The target is a plasmid stabilization system protein from Cyanophyceae.

Target sequence: MGTYSFSDAALADLETISVSLSEINPDLAIRFFEKVRDKCRQFAQFPNMGKNYSHIKTNLRGLIVENHIIFYFPRPDGIDIVRIINGYRDLESLNI

Starting nanobody, numbered sequentially rather than by an antibody scheme: EVQLVESGGGLVQAGGSLGLSCSASGLTLGGFFSGWYRQAPGKQREFVARIYRLGGIIYADTVKGRFTISRDNAKNTVYLQMNSLKPEDTAVYYCSSLDYGLQEYWGQGTLVTVSS

This is the structural model for those sequences.
């Protein structure tokens, strides 16, 4: 079974998203995390399944949960999540 | 094996104070977040407070100004200080935590009874 990890930057992104969602309804934040976890488990089994974002950074891939892109690097045995970004932002200006 | 254990529950008079603690084994409570929920008899479980890895804190509106969540990373323990308690605060209080993989864990609960 594939594995996944979150970088410190990705965890900071998740905290920001969770605080924003929890201001609306704390249950929204929990439901978002469940979707993120389920997708990360899925993509850890098939690391090359995500969209290619190599134009931003070599070997970078992404998967979508709701309005957010989860950026990751594939490994032979899973994925390493590096950022979780609102999909409406200018992605080429991001520091990944 | 992951275990979350709440302690500090009991009977307290309205207007009083009570401190709850949640200790963990098999996981680090400072993972992604830790928090408290409560459930009164016959009611849905409701959010009380949450503390995040980076120090963000969220309270339910019903407890703001009366409850304080904190943590001690050296002791792997999360605390809920409850002041100005009301009979409506009577519930079983549950500790919860998300680890770095976003896996959710729950304790068994500790009963808080606030008498009028």
């Amino acid at each position: 079974m594939g594995t996944y990890s979150f970088s410190d930057a990705a965890l900071a992104d998740l905290e920001t998203i969770s605080v924003s969602l929890s201001e609306i309804n704390p249950d929204l934040a929990i439901r978002f995390f469940e979707k993120v976890r389920d997708k990360c488990r899925q993509f850890a089994q098939f690391p090359n399944m995500g969209k290619n974002y190599s134009h931003i950074k070599t070997n970078l891939r992404g998967l979508i949960v709701e309005n957010h892109i989860i950026f990751y690097f594939p490994r032979p045995d899973g994925i390493d999540i590096v950022r979780i970004i609102n999909g409406y932002r200018d992605l080429e200006s991001l520091n990944i | 094996e992951v275990q979350l254990v709440e302690s500090g529950g009991g009977l307290v008079q309205a207007g009083g104070s009570l401190g709850l603690s949640c200790s963990a084994s098999g996981l680090t409570l400072g993972g992604f977040f830790s928090g408290w929920y409560r459930q009164a008899p016959g009611k849905q479980r409701e959010f009380v407070a949450r503390i995040y890895r980076l120090g963000g804190i969220i309270y339910a509106d019903t407890v703001k100004g009366r409850f304080t969540i904190s943590r001690d990373n050296a002791k792997n323990t999360v605390y809920l200080q409850m002041n100005s308690l009301k009979p409506e605060d009577t519930a079983v209080y549950y500790c919860s935590s998300l680890d770095y993989g976003l896996q959710e864990y729950w304790g068994q609960g500790t009963l808080v009874t606030v008498s009028s």

All structures and binding outcomes described here were predicted by computation, not measured.

The first mutant was Glu104Met, in the binder's CDR3, where the glutamate lay close to the like charge of target Glu34. The mutation was predicted to strengthen binding and was kept. Met104 rested against target Ile30, so the gain probably came from exchanging a repulsion in this pose for a hydrophobic contact.

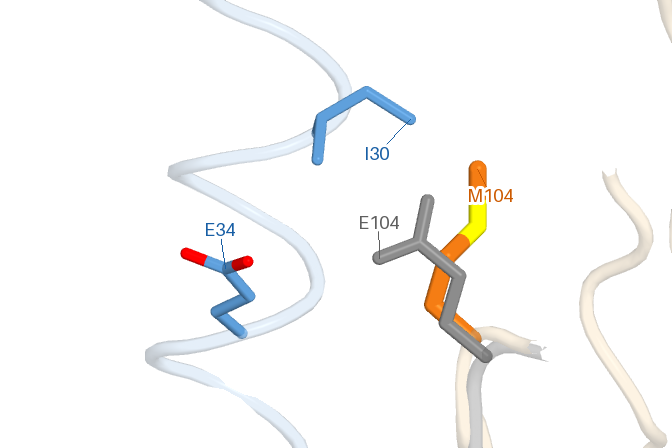
Glu104Met beside target Ile30 and Glu34, with the old side chain in gray, the new one in orange and target residues in blue. These views use one predicted model apiece and draw its polar contacts as dashes; the description keeps to bonds found in a majority of the models.

Arg50Met/Gly101Asn changed a CDR2 arginine that hydrogen-bonded to target Ser22 and a CDR3 glycine whose backbone bonded to target Tyr4. Predicted affinity was lower than for the best design so far, and neither mutation was retained. Met50 only grazed target Ile30, while Asn101 kept the backbone bond and added packing on Tyr4. Losing the arginine's hydrogen bond was a plausible cause, though the two changes were not separated.

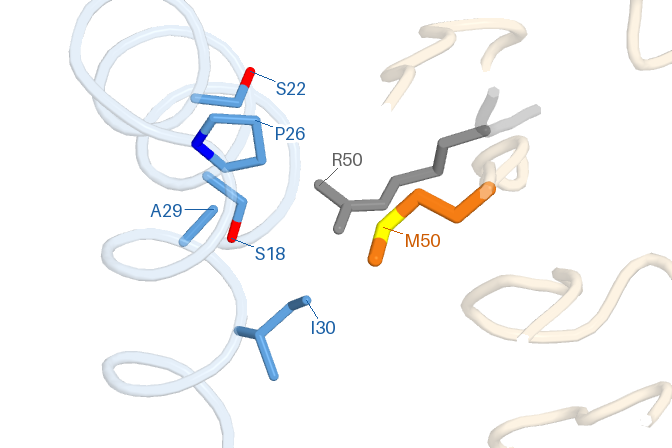
Arg50Met with target Ser18, Ser22, Pro26, Ala29 and Ile30.

Leu54Arg put a charge on a CDR2 position that lay against target Ala12 and Glu15. Predicted binding was essentially unchanged, so leucine stayed. Arg54 preserved both contacts and added a hydrogen bond to the backbone of target Asp8, which apparently brought little net benefit.

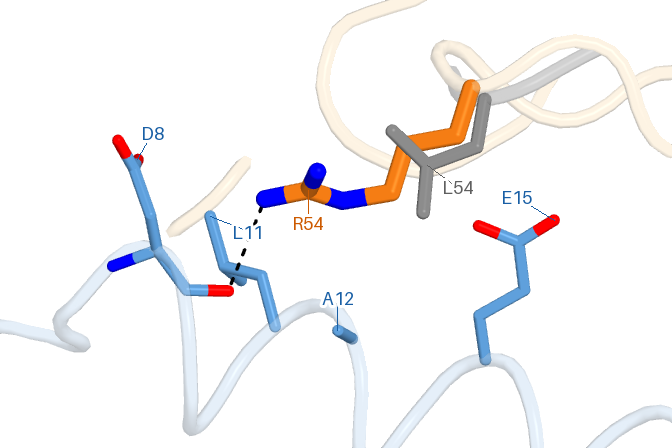
Leu54Arg with target Asp8, Leu11, Ala12 and Glu15.

Phe32Tyr/Tyr52Leu altered two aromatic residues. In CDR1, Phe32 contacted target Leu11, Leu14, Glu15 and Phe33; in CDR2, Tyr52 covered target Glu15, Ser18 and Val19 and hydrogen-bonded to Ser18. The mutant underperformed badly in silico and was dropped. Tyr32 made no stable contact, and Leu52 held only Glu15. A hydroxyl may be hard to bury in the largely nonpolar patch facing position 32, and leucine may cover too little of the helix at 52.

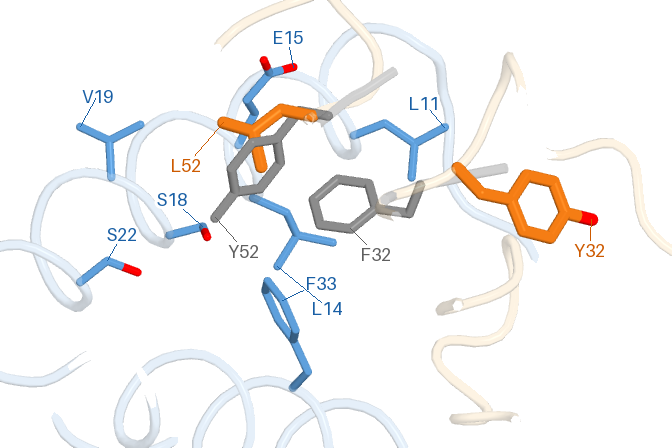
Phe32Tyr/Tyr52Leu with target Leu11, Leu14, Glu15, Ser18, Val19 and Phe33.

Next came Phe33Leu/Arg50Ile/Leu102Phe. The binder's Phe33, in CDR1, touched target Ile30 and Phe33, Arg50 bonded to target Ser22, and Leu102 in CDR3 sat among target Phe6, Leu14, Val36 and Arg37. Predicted binding was much weaker, and the set was discarded. The pose shifted, leaving Leu33 and Ile50 with only marginal contact, while Phe102 reached target Tyr4 and Phe33 and lost Val36. The larger ring may have displaced the binder, or the two smaller residues may have failed to hold it.

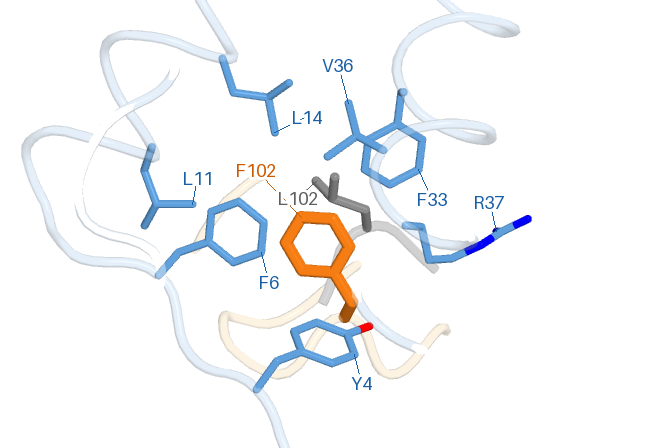
Leu102Phe with target Tyr4, Phe6, Leu14, Phe33, Val36 and Arg37.

Phe32Ile/Arg53Trp/Leu102Gln replaced the ring lying on target Leu11, Leu14, Glu15 and Phe33, a CDR2 arginine touching target Leu11, and the leucine beside target Phe6, Leu14, Val36 and Arg37. The combination was predicted to impair binding severely and was not kept. No reliable pose emerged, so contacts could not explain the result. On chemical grounds, a polar glutamine would be expected to fit poorly in the hydrophobic site around position 102.

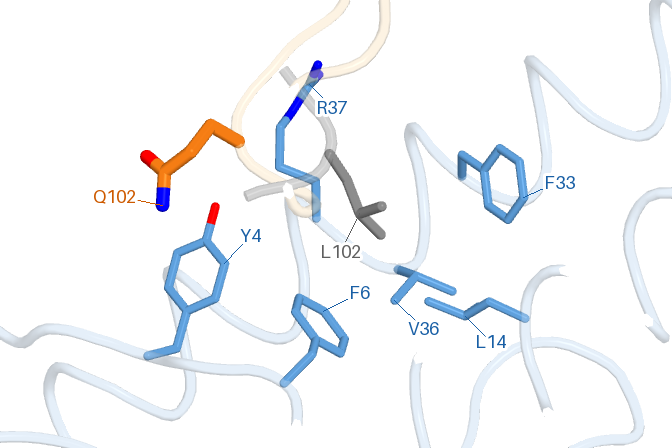
Leu102Gln laid onto the earlier design's pose, with target Phe6, Leu14, Phe33, Val36 and Arg37.

Leu54Met revisited the leucine on target Ala12 and Glu15. Predicted affinity hardly moved, and leucine again remained. Met54 packed against Glu15 and made a backbone hydrogen bond to it, but gave up Ala12. Together with the arginine result, this suggested that the position accepts several long side chains.

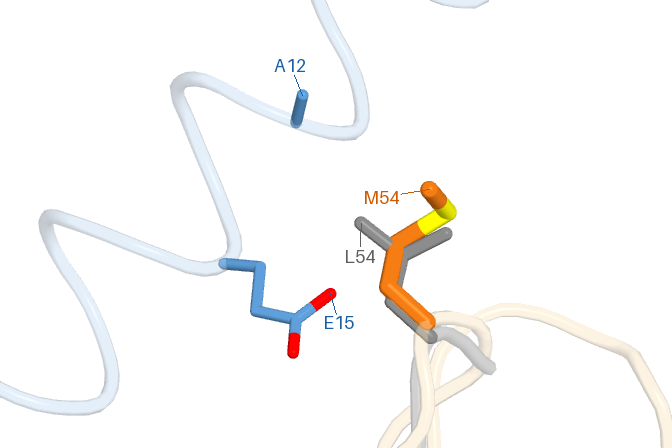
Leu54Met with target Ala12 and Glu15.

Tyr52Phe removed the hydroxyl from the residue that lay over target Glu15, Ser18 and Val19 and hydrogen-bonded to Ser18. It outperformed the best design so far in silico and took its place. The ring now contacted target Val19 and Ser22. Elsewhere, binder Tyr37 gained a hydrogen bond to target Asp27, and binder Arg50 gained one to the backbone of target Pro26. The bond to Ser18 was evidently dispensable, and its removal may have let the neighboring residues settle more favorably.

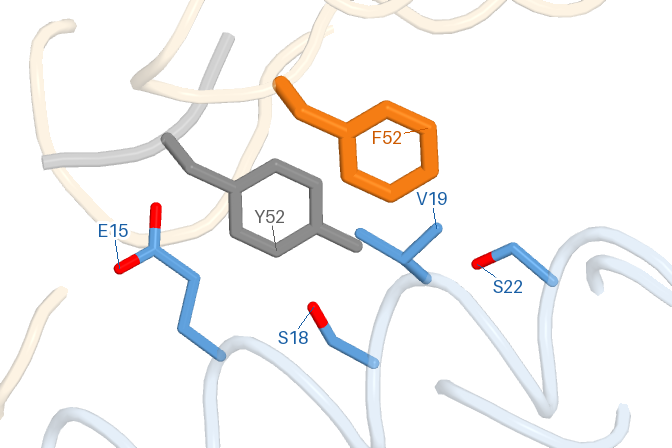
Tyr52Phe with target Glu15, Ser18, Val19 and Ser22.

Arg50Leu/Phe52Tyr/Leu98Lys changed the arginine bonded to target Ser22 and Pro26, the ring on target Val19 and Ser22, and a CDR3 leucine against target Phe33. Predicted affinity was far lower, and the mutant was set aside. In a shifted pose, Tyr52 still packed broadly, but Leu50 had no lasting contact and Lys98 sat near target Arg37. Repulsion between those positive charges and the loss of Arg50's bonds were both likely contributors.

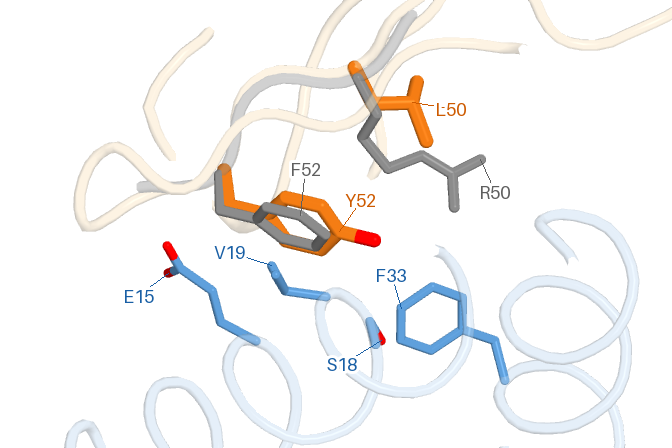
Phe52Tyr and Arg50Leu, with the old binder laid onto the new pose, beside target Glu15, Ser18, Val19 and Phe33.

In Phe33Leu/Leu102Ile/Gln103Thr, the binder's Phe33 had been touching target Ser18, Leu102 had contacted target Phe6, Phe33, Val36 and Arg37, and Gln103 had just reached that arginine. These mutations were predicted to weaken binding greatly and went no further. Leu33 met target Phe33, Thr103 had no consistent partner, and Ile102 lost target Phe6 and Val36 despite making a backbone bond to Arg37. Isoleucine's branch close to the backbone may fill this site poorly, although the lost ring at binder position 33 could also have mattered.

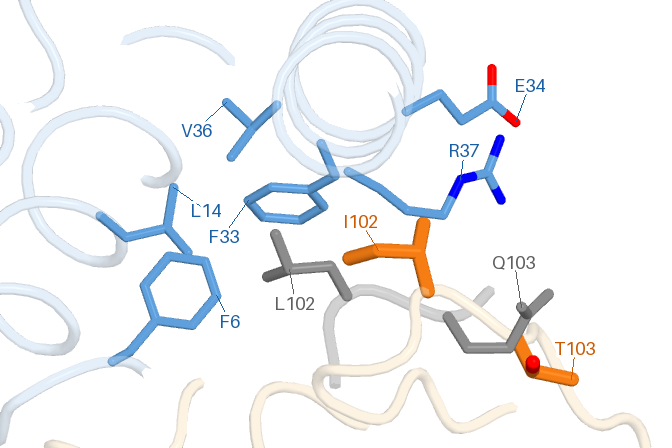
Leu102Ile/Gln103Thr with target Phe6, Leu14, Phe33, Glu34, Val36 and Arg37.

Arg53Gly/Tyr100Ser shortened an arginine that now formed a salt bridge with target Glu15 and a CDR3 tyrosine lying on target Leu11. The pair underperformed by a wide margin in silico and was rejected. Gly53 scarcely reached Glu15, and Ser100 only brushed target Phe6 and Leu11. The missing salt bridge, perhaps with a looser CDR2 loop, offered one explanation.

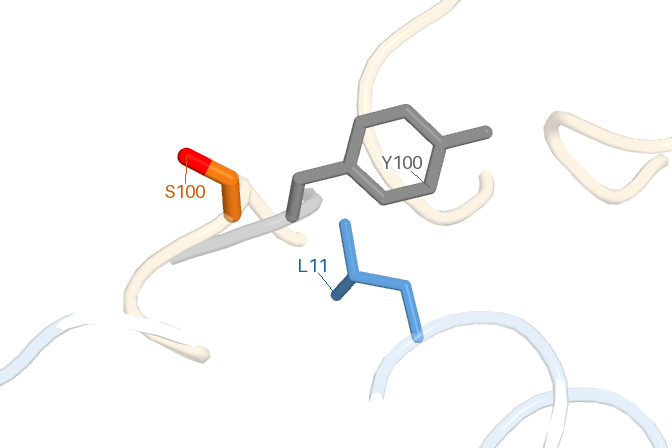
Tyr100Ser with target Leu11.

Gly56Asn/Tyr100Ser combined the same replacement of the tyrosine on target Leu11 with a change at a CDR2 glycine that had no persistent contact. Predicted binding was stronger, and both mutations were carried forward. Asn56 hydrogen-bonded to target Glu15 and packed against Val19, while Ser100 again contributed little contact. The asparagine was the likelier source of the gain, though it was not tested alone. Because Ser100 was tolerated here, the preceding loss pointed toward Arg53Gly.

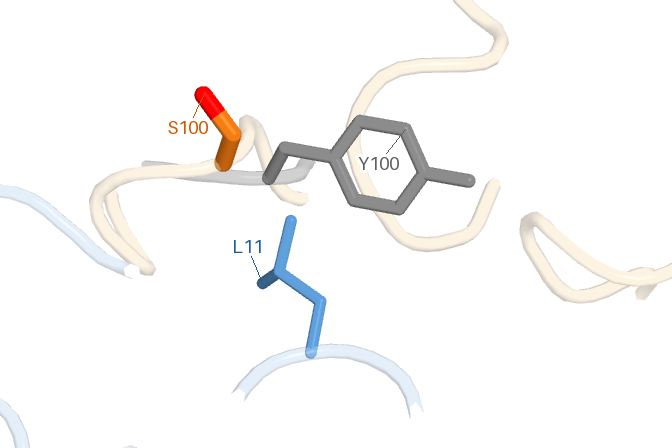
Tyr100Ser beside target Leu11.

Gly31Arg/Ile57Thr/Gly101Ser spanned all three CDRs. Gly31 made glancing contact with target Leu11, Ile57 had no regular partner on the target, and the Gly101 backbone bonded to target Tyr4. The mutant was predicted to impair binding substantially and was not adopted. Contacts at these positions changed little, apart from added packing of Ser101 on Tyr4. However, binder Phe32 lost target Glu15, and binder Arg53 lost its packing on Leu11 and backbone bond to Glu15, suggesting an indirect disturbance of the loops.

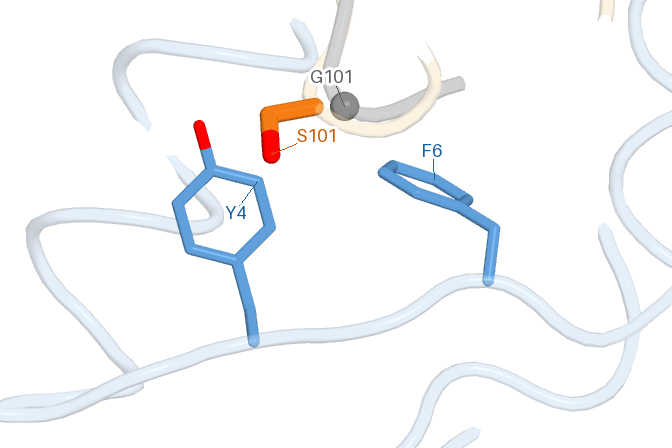
Gly101Ser with target Tyr4 and Phe6.

Gly101Ser was then made alone, at the glycine bonded to target Tyr4. It performed about as well in silico as the best design so far, which stayed in place. Serine kept the backbone bond and packed on Tyr4, while binder Gln103 lost a hydrogen bond to target Arg41. The previous loss therefore probably required Gly31Arg, Ile57Thr or both.

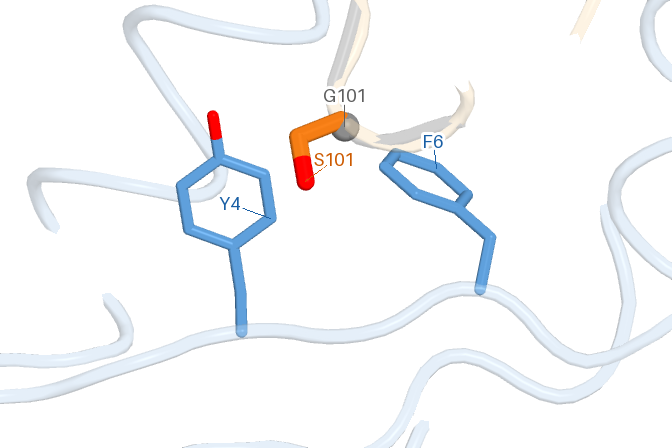
Gly101Ser beside target Tyr4 and Phe6.

Leu98Asn/Gly101Asn/Met104Glu made CDR3 more polar, replacing the leucine on target Phe33, the glycine bonded to target Tyr4 and the methionine on target Ile30. Predicted affinity was higher, and all three mutations were kept. Asn98 stayed against target Phe33 and hydrogen-bonded to target Arg37, with which the restored Glu104 formed a salt bridge. Asn101 merely skimmed target Tyr4, Ser5 and Phe6. Engaging Arg37 probably helped, although no single mutation could be credited. Glutamate at 104 seemed to depend on its surroundings, having faced a like charge at the start and an opposite one here.

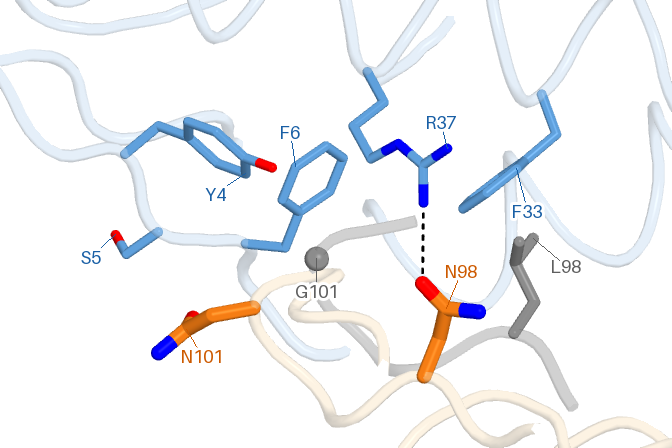
Leu98Asn/Gly101Asn with target Tyr4, Ser5, Phe6, Phe33 and Arg37.

Arg50Phe/Asn56Leu made two CDR2 positions hydrophobic. Arg50 by now only lightly touched target Ile30 and Phe33, whereas Asn56 lay on target Glu15 and Val19 and bonded to Glu15 through both side chain and backbone. Predicted binding was far weaker, so both residues stayed as they were. Phe50 packed against Ile30, and Leu56 retained the packing but neither hydrogen bond. Depriving the Glu15 carboxylate of a polar partner was a likely cost, and removing the arginine may have added to it.

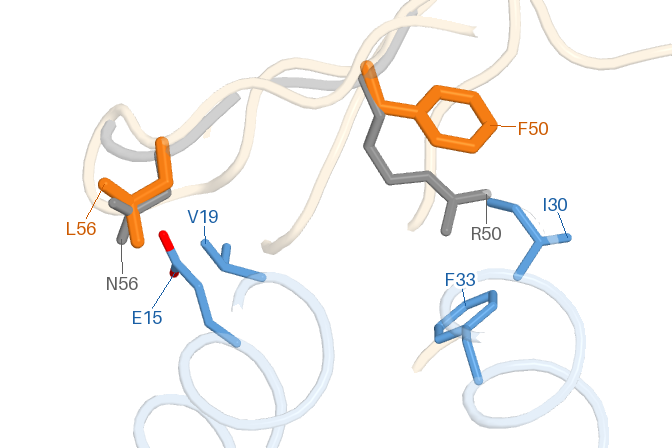
Arg50Phe/Asn56Leu with target Glu15, Val19, Ile30 and Phe33.

Phe52Lys put a positive charge in place of the ring that now rested on target Glu15 and Ser18. This single mutation was predicted to weaken binding sharply and was discarded. The complex had no dependable pose from which to read contacts. A flexible lysine presumably could not replace the ring's flat packing surface, even with a glutamate nearby.

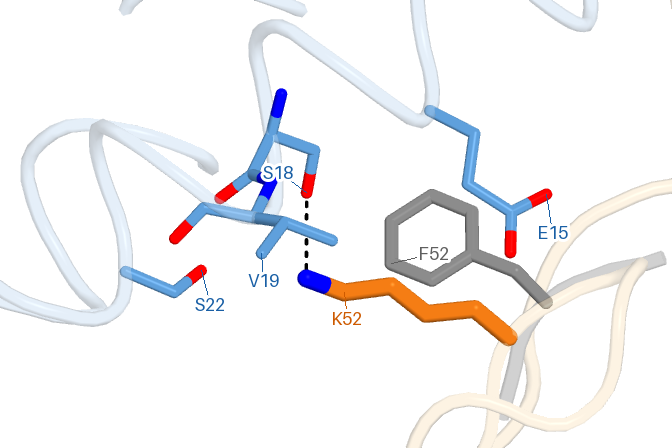
Phe52Lys with target Glu15, Ser18, Val19 and Ser22.

Ser100Lys lengthened a residue that made only faint contact with target Phe6 and Leu11. Predicted affinity was about the same, and serine was retained. Lys100 formed a salt bridge with target Asp8 and packed on Leu11, but binder Arg53 lost its own contact with Leu11, so the changes may have offset each other.

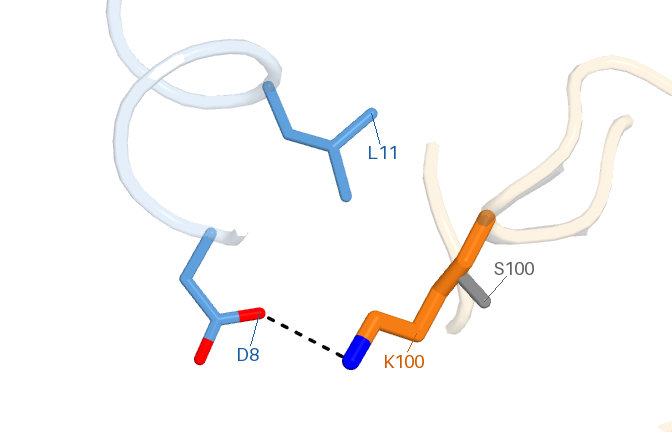
Ser100Lys with target Asp8 and Leu11.

The best design overall came from the Leu98Asn/Gly101Asn/Met104Glu mutant. It differed from the start by Tyr52Phe/Gly56Asn/Leu98Asn/Tyr100Ser/Gly101Asn, with position 104 back at glutamate. Its predicted binding was far stronger than that of the starting nanobody, and its interface was modelled with confidence.

Final sequence: EVQLVESGGGLVQAGGSLGLSCSASGLTLGGFFSGWYRQAPGKQREFVARIFRLGNIIYADTVKGRFTISRDNAKNTVYLQMNSLKPEDTAVYYCSSNDSNLQEYWGQGTLVTVSS

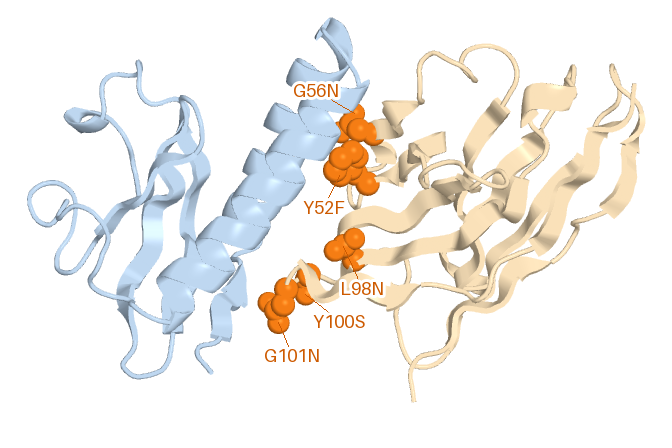
The whole final complex, with the target in pale blue, the binder in pale orange and side chains that differ from the start as orange spheres.

The predictions favored a hydrophobic center with polar partners for the target's charged residues. Binder Phe32 covered target Leu11, Leu14, Glu15 and Phe33, binder Phe33 met target Phe33, and Leu102 lay among target Tyr4, Phe6, Phe33 and Arg37. Position 52 did best with phenylalanine against the helix at target Glu15 and Ser18. Around this center, Asn56 hydrogen-bonded to target Glu15, Arg53 paired with target Asp8, and Asn98 and Glu104 engaged target Arg37. Binder positions 54, 100 and 101 were more permissive, and single mutations that added contacts there brought no clear predicted gain.

The predictions disfavored lysine at binder position 52 and, less certainly, at 98 beside target Arg37. Every mutant that replaced binder Phe32, Phe33, Arg50, Arg53 or Leu102 also underperformed in silico. Those replacements always came with other mutations, so their individual costs remained unresolved, but the predictions favored keeping all five, including Arg50 despite its sparse contacts in the final model.